# Designing a Minibinder for a GNAT-Family Acetyltransferase

The target is a GNAT-family acetyltransferase from Alphaproteobacteria.

Target sequence: MIIRLLTPEDAALFRRLRLEALRAHPEAFGASHEDEAAQPEAWWAERLRGSAVFAGWRAEGAEPAGLMALALPTAAKTRHKALLWSVYLRPESRGTGLAAALLRAVIAHAEGRVEEIRLSVVAGNDRARRLYESLGFRAWATEPRALKIGDRYYDETLMRLPLTGG

Starting binder sequence: DKDYEIELVYPNGKDSGDVYEKVELEITDDGKLIVVATNKESGNQVKVQFKTYEKAEKFHEKAQEKKAKLTLKTVLELLK

Co-folded model of the target and the binder:
Amino acid sequence: MIIRLLTPEDAALFRRLRLEALRAHPEAFGASHEDEAAQPEAWWAERLRGSAVFAGWRAEGAEPAGLMALALPTAAKTRHKALLWSVYLRPESRGTGLAAALLRAVIAHAEGRVEEIRLSVVAGNDRARRLYESLGFRAWATEPRALKIGDRYYDETLMRLPLTGG
Amino acid sequence: DKDYEIELVYPNGKDSGDVYEKVELEITDDGKLIVVATNKESGNQVKVQFKTYEKAEKFHEKAQEKKAKLTLKTVLELLK
Repeated sequence: MIIRLLTPEDAALFRRLRLEALRAHPEAFGASHEDEAAQPEAWWAERLRGSAVFAGWRAEGAEPAGLMALALPTAAKTRHKALLWSVYLRPESRGTGLAAALLRAVIAHAEGRVEEIRLSVVAGNDRARRLYESLGFRAWATEPRALKIGDRYYDETLMRLPLTGG
Repeated sequence: DKDYEIELVYPNGKDSGDVYEKVELEITDDGKLIVVATNKESGNQVKVQFKTYEKAEKFHEKAQEKKAKLTLKTVLELLK
């Protein structure tokens, strides 16, 4: 199992797996497949400059199987907090330890950079919530009707992880 | 007492003063932190293993900035 920090040279890999995630789980992400699919490769490369994006492989030479990203904010009043985003594992890689390995890489990147990591997860996604809790994230609120897709609403659980190096 | 370990990989047995165009930060199953610089044509690599994520990430960033000028000599200079 291999975790890599992506660089702008990985724009095509990132685009492909991110768009797969958006299509498979529209309720897990605020962004839409249509809006991001329309973006040129340079936009994807710039996203990789602006965020710490990790990809995971189950073995050397395998297809990439998961993503997790950390957005490091720039605004002075909020840059003590980072946002975990773009969390996705291909179905065949669930339950393999890959998600935990990706999350540990994100946490290691965040140490010494920010005071905490925050995330939102759709209410009822117990597998994701348990993963986050296992690495020390704790729920602190529920945002009702956080997403609307068509005529359906989704609540989100808001979670945070305070960091020690911060 | 070093902060790093270096491995040189020559798939065809020849060190020809390569420039390393591709630089990747990897985290292995057992938690090893390795920056791998590769010449795409020869397949020659320099692998640098670090004890901490901060040092691996800083080296990775500096090596990325060198891009078309990253040689073994430059790698050793960045590790000083």

All structures and outcomes here are computational: a prediction, not an assay, decides how each design fares.

## The paired strand

The first design carries Glu26Phe, in the binder's second strand, where the glutamate rests against target Ile2 and forms a salt bridge with target Arg4. Predicted target engagement improves. Phe26 lies against both residues, and binder Ile27 gains contact with target Ile3. Covering the isoleucine and the arginine's long side chain with a ring is probably worth more than the lost charge pair. This design becomes the parent sequence, the best so far and the basis for further edits.

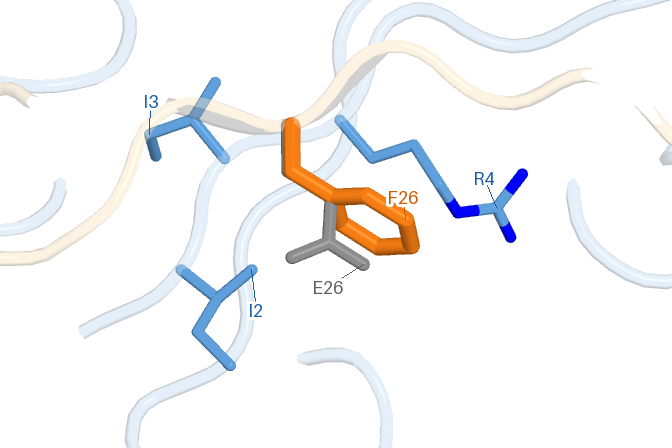
Glu26Phe is shown with the old side chain in gray, the new one in orange, and target Ile2, Ile3 and Arg4 in blue. These views use one predicted model apiece and draw its polar contacts as dashes; a bond that most other predictions lack is treated as absent in the text.

Binder Leu25, on the same strand, touches target Leu5 and shares a backbone hydrogen bond with it. Consider Leu25Glu, which is predicted to worsen binding greatly. No reliable bound arrangement emerges, perhaps because a carboxylate is costly to bury against a leucine.

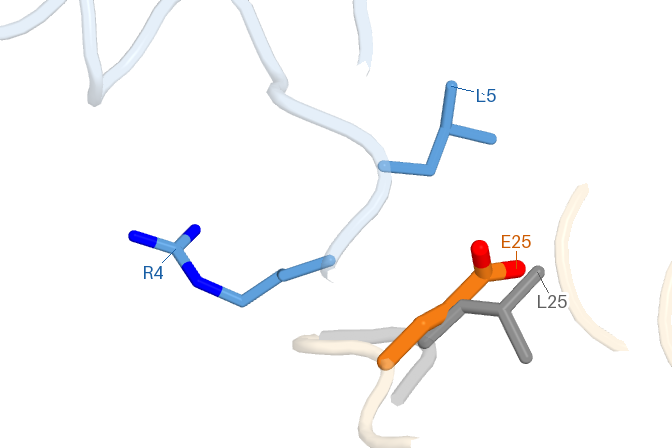
Leu25Glu is overlaid on the parent's pose beside target Arg4 and Leu5.

Leu25Ala trims the same leucine, the partner of target Leu5, to a methyl group. With this edit, the binder likely ranks far below the parent sequence, and its placement is uncertain. Alanine can make the same backbone hydrogen bond, so the missing side-chain bulk probably matters.

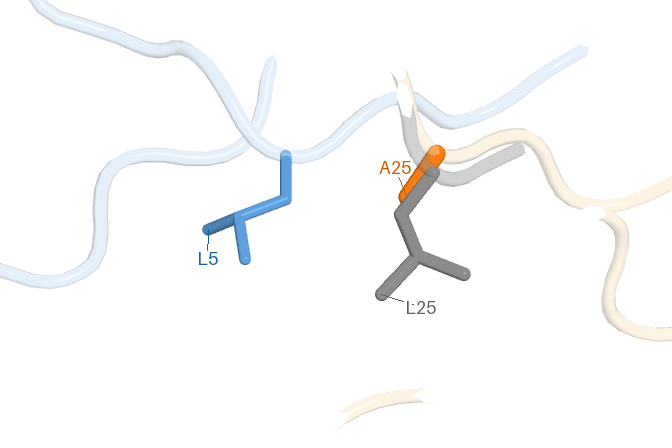
Leu25Ala is overlaid on the parent's pose beside target Leu5.

## The helix face

Gln64Lys replaces a glutamine in the binder's first helix that leans on Thr7 in a target loop. It would seem that the edit leaves predicted affinity much lower. No dependable complex results, and the glutamine's modest contact does not explain so large a loss.

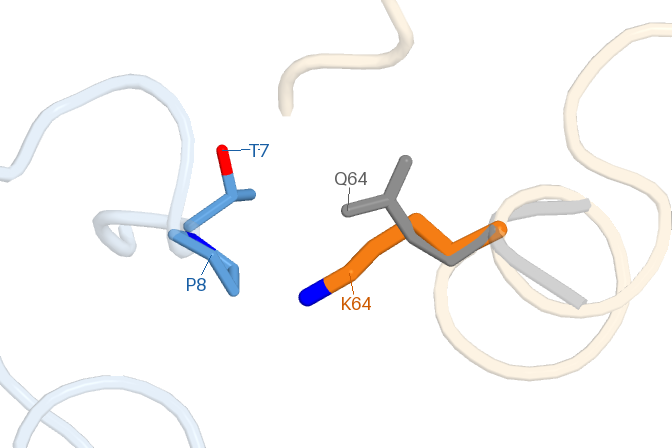
Gln64Lys is superimposed on the parent's pose near target Thr7 and Pro8.

His60Asp alters a helix residue that only grazes target Leu5 and Thr7. The computed verdict is a probable severe impairment, with no trustworthy binding geometry. Such light contacts offer little explanation, although aspartate is a poor helix former and may bring charge too near the target leucine.

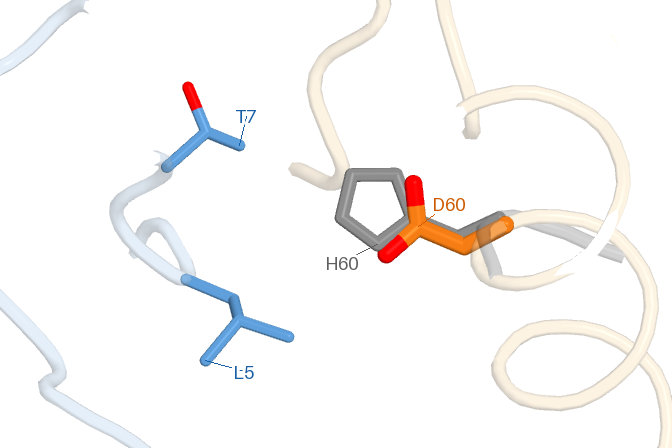
His60Asp is superimposed on the parent's pose near target Leu5 and Thr7.

Tyr53Leu replaces a ring that sits against Ala108 and His109 in a target helix and hydrogen-bonds to the histidine. Here, predicted binding suffers badly, and the binder finds no convincing position. Leucine is also hydrophobic, which suggests that the site needs tyrosine's reach, flat face or hydroxyl.

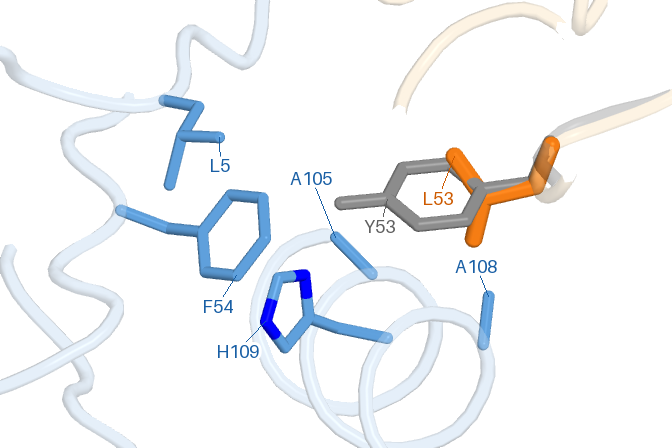
Tyr53Leu is overlaid on the parent's pose among target Leu5, Phe54, Ala105, Ala108 and His109.

## Along the target's N-terminal segment

Leu25Val puts a shorter, β-branched side chain where the binder's leucine meets target Leu5. Predicted engagement is sharply reduced relative to the parent sequence, again without a reliable pose. Valine is nonpolar and well suited to strands, so the results with glutamate, alanine and valine together point to a need for leucine's length and shape.

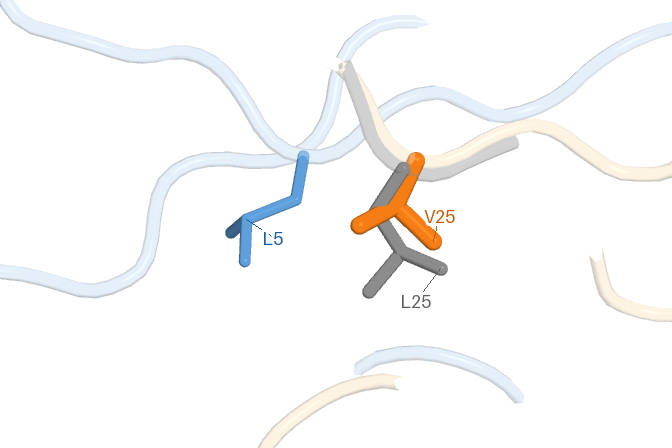
Leu25Val is superimposed on the parent's pose beside target Leu5.

Farther along the strand, binder Thr28 merely brushes target Met1. Consider Thr28Asn, which is expected to weaken binding severely. The bound arrangement becomes uncertain. The faint contact cannot account for this, but asparagine favors strands less than threonine does and may unsettle the binder's backbone.

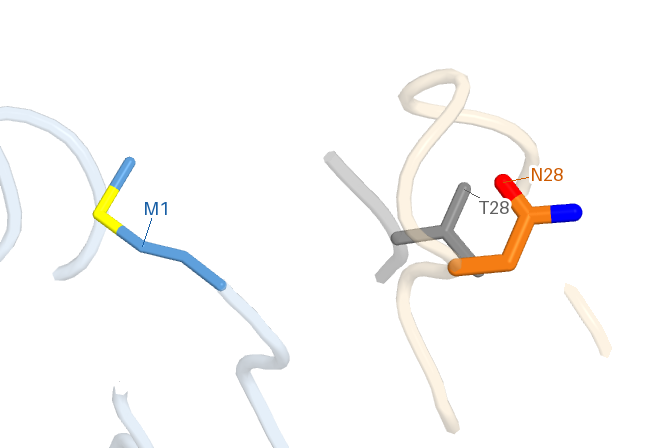
Thr28Asn is overlaid on the parent's pose beside target Met1.

## The target loop from Thr7 to Glu9

Gln64Tyr places an aromatic ring where the binder's glutamine touches target Thr7. With this edit, the design is predicted to rank above the parent sequence. Tyr64 spans target Thr7, Pro8 and Glu9 and hydrogen-bonds to the glutamate. Rings fit well against proline, and the broader coverage and added bond plausibly supply the gain. The edit is carried forward.

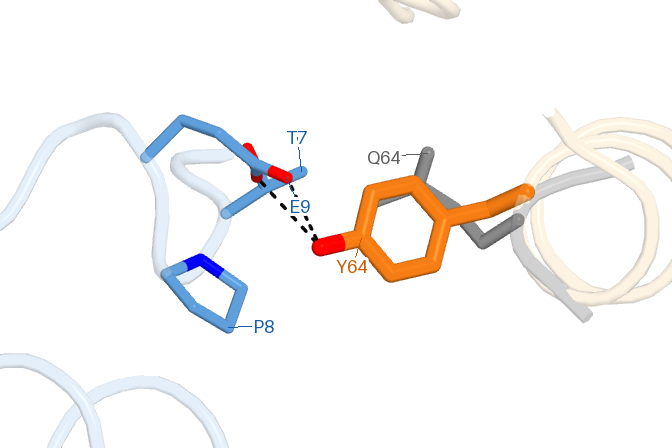
Gln64Tyr is shown with target Thr7, Pro8 and Glu9.

Lys67Arg changes a binder loop residue that forms a salt bridge with target Glu9. The edit appears to leave computed affinity higher, and it joins the parent sequence. Arg67 makes the same bridge, so the contacts do not explain the gain, though its guanidinium group may meet the carboxylate with better geometry.

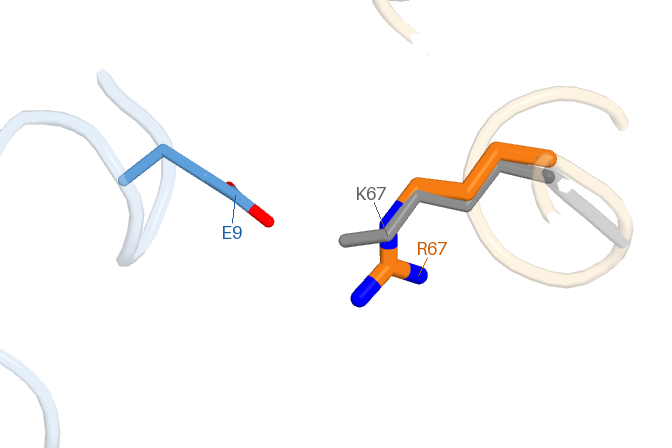
Lys67Arg is shown with target Glu9.

## Across the binder's first helix

Glu57Tyr replaces a glutamate that lies against target His109 and pairs with the charge of target Arg113. The prediction is a probable improvement, and the edit is kept. Tyr57 contacts target Leu5, His109 and Arg113, while binder Glu54 takes over the salt bridge. The design thus seems to gain packing without giving up a charge pair.

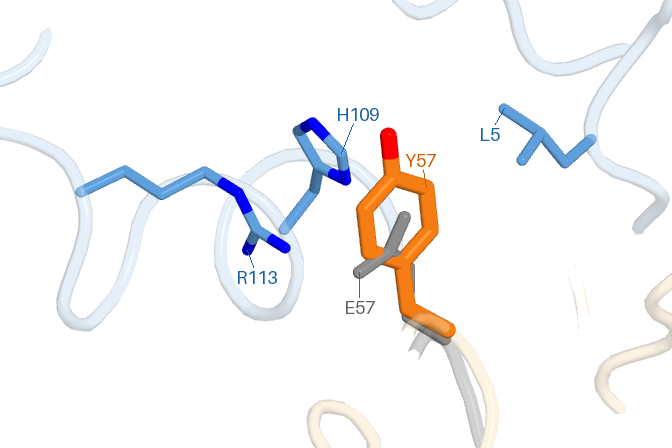
Glu57Tyr is shown with target Leu5, His109 and Arg113.

Tyr64Leu exchanges the ring covering target Thr7, Pro8 and Glu9 for an aliphatic side chain. In this case, modelled binding suffers. Leu64 reaches only Thr7 and cannot hydrogen-bond to Glu9, so hydrophobicity alone appears insufficient here.

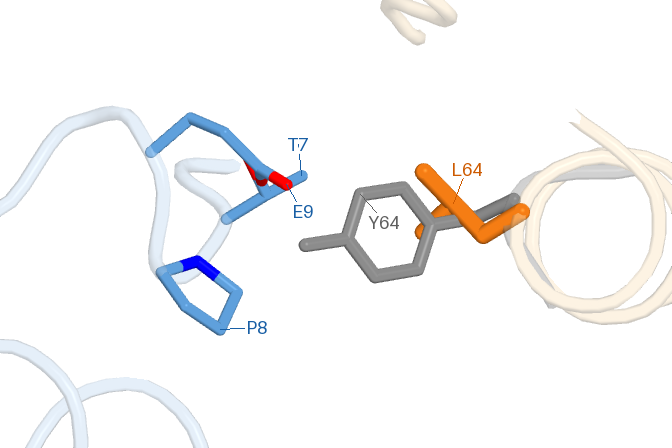
Tyr64Leu is shown with target Thr7, Pro8 and Glu9.

## Side chains of the second strand

Ile27Ser alters a binder residue that shares a backbone hydrogen bond with target Ile3 and nestles against target Ala105. Predicted engagement falls far below that of the parent sequence. Ser27 keeps the backbone bond but loses Ala105, and binder Tyr53 loses a contact it makes with target Phe54 in the parent. The isoleucine probably supports a hydrophobic cluster that strand pairing alone cannot replace.

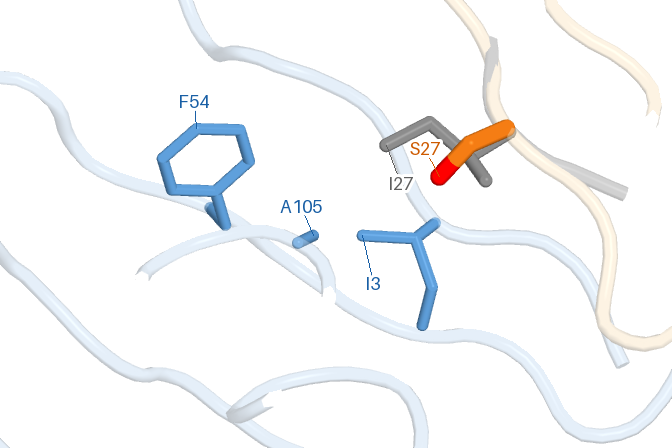
Ile27Ser is shown with target Ile3, Phe54 and Ala105.

Next door, binder Phe26 covers target Ile2 and Arg4. Consider Phe26Gly, which tends to worsen predicted binding. Gly26 only skims target Ile3 and Arg4. Lost packing is the likely cause, perhaps compounded by a more flexible strand.

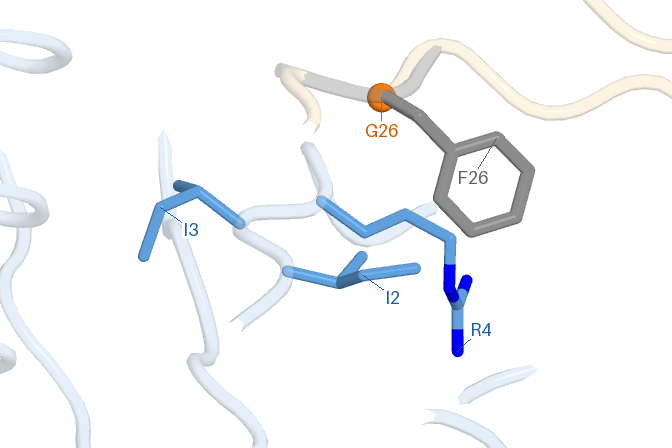
Phe26Gly is shown with target Ile2, Ile3 and Arg4.

## Helix contacts near target Arg113 and Glu9

Glu54Gln neutralizes the binder residue that now forms the salt bridge with target Arg113. With this edit, the design is expected to rank alongside the parent sequence, which keeps Glu54. Gln54 hydrogen-bonds to Arg113 and to the backbone of target Ala108 and Glu111, and these bonds may offset the lost bridge.

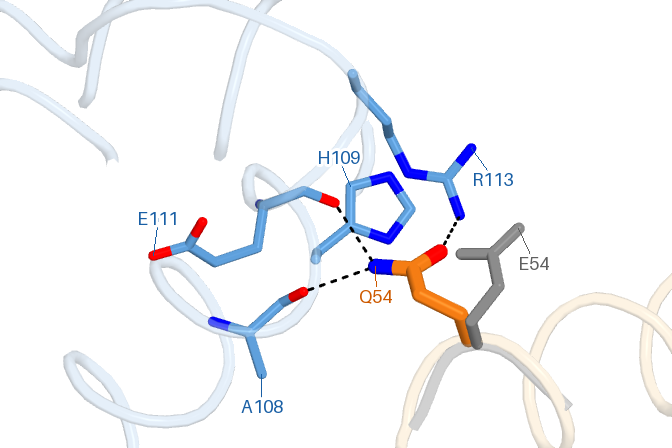
Glu54Gln is shown with target Ala108, His109, Glu111 and Arg113.

Tyr64Asn substitutes a small amide for the ring that spans target Thr7 to Glu9. It would seem that this leaves predicted affinity lower. Asn64 scarcely reaches Thr7, suggesting that a polar group is of little use here without tyrosine's length and surface.

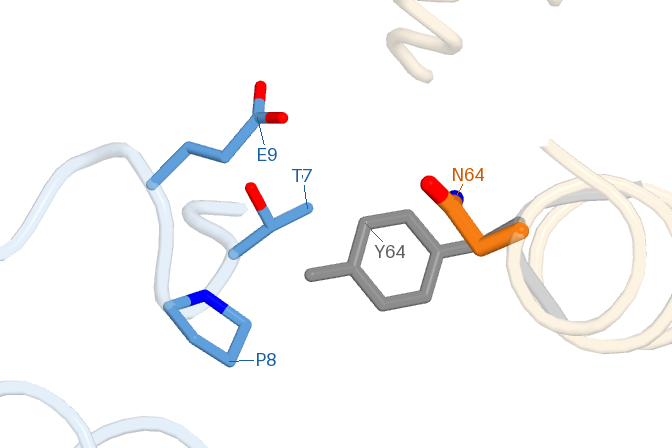
Tyr64Asn is shown with target Thr7, Pro8 and Glu9.

Tyr57Thr shortens the binder side chain lying against target Leu5, His109 and Arg113. The computed result is a probable large impairment. Thr57 makes only a hydrogen bond to Arg113, whose salt bridge shifts from binder Glu54 to binder Glu61. Since a charge pair survives, the loss most likely reflects the missing ring.

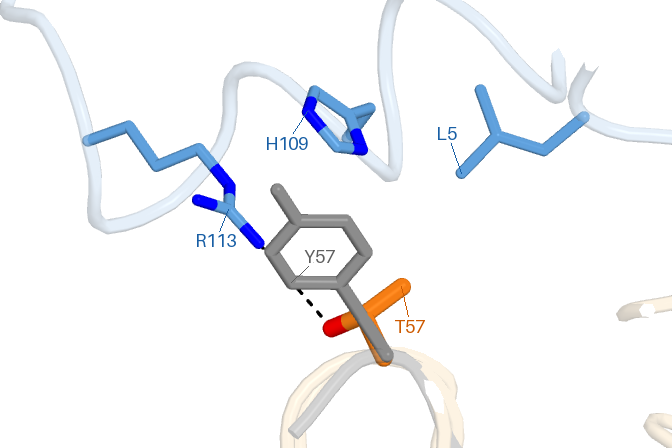
Tyr57Thr is shown with target Leu5, His109 and Arg113.

## The whole interface

The best design is Glu26Phe + Glu57Tyr + Gln64Tyr + Lys67Arg. It is predicted to bind far better than the starting sequence, and its interface is modelled with confidence.

Final binder sequence: DKDYEIELVYPNGKDSGDVYEKVELFITDDGKLIVVATNKESGNQVKVQFKTYEKAYKFHEKAYEKRAKLTLKTVLELLK

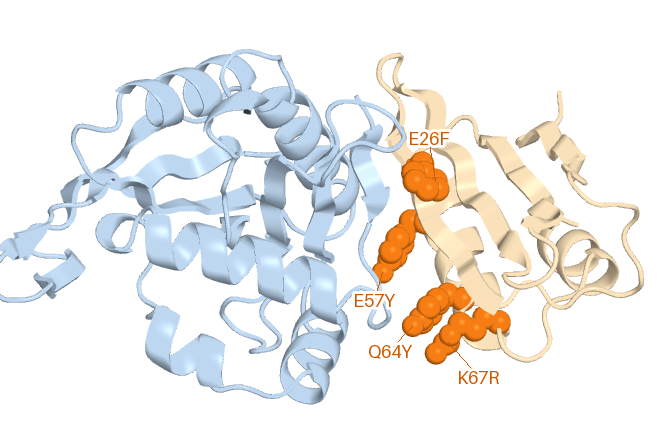
The final complex is shown with the target in pale blue, the binder in pale orange, and side chains that differ from the start as orange spheres.

The predictions favor a binder that pairs its backbone with the target's N-terminal segment, joining binder Leu25, Ile27 and Asp29 to target Leu5, Ile3 and Met1, respectively. Side chains complete this contact: leucine at binder position 25, a ring at 26 over target Ile2 and Arg4, and a bulky nonpolar group at 27 against target Ala105. Binder Glu24 adds a salt bridge to target Arg4, although neither it nor Asp29 is varied here.

On the binder's helix, the predictions favor tyrosines at 53 and 57, around target His109, and at 64, across the target loop. Arginine is preferred to lysine at binder position 67, opposite target Glu9, while either glutamate or glutamine serves at 54, opposite target Arg113.

The edits to avoid are those that shrink the packing side chains or put a carboxylate at binder position 25 or lysine at 64. Binder Thr28 and His60 are also best retained: they make little contact with the target, yet the one replacement tried at each carries a large predicted cost.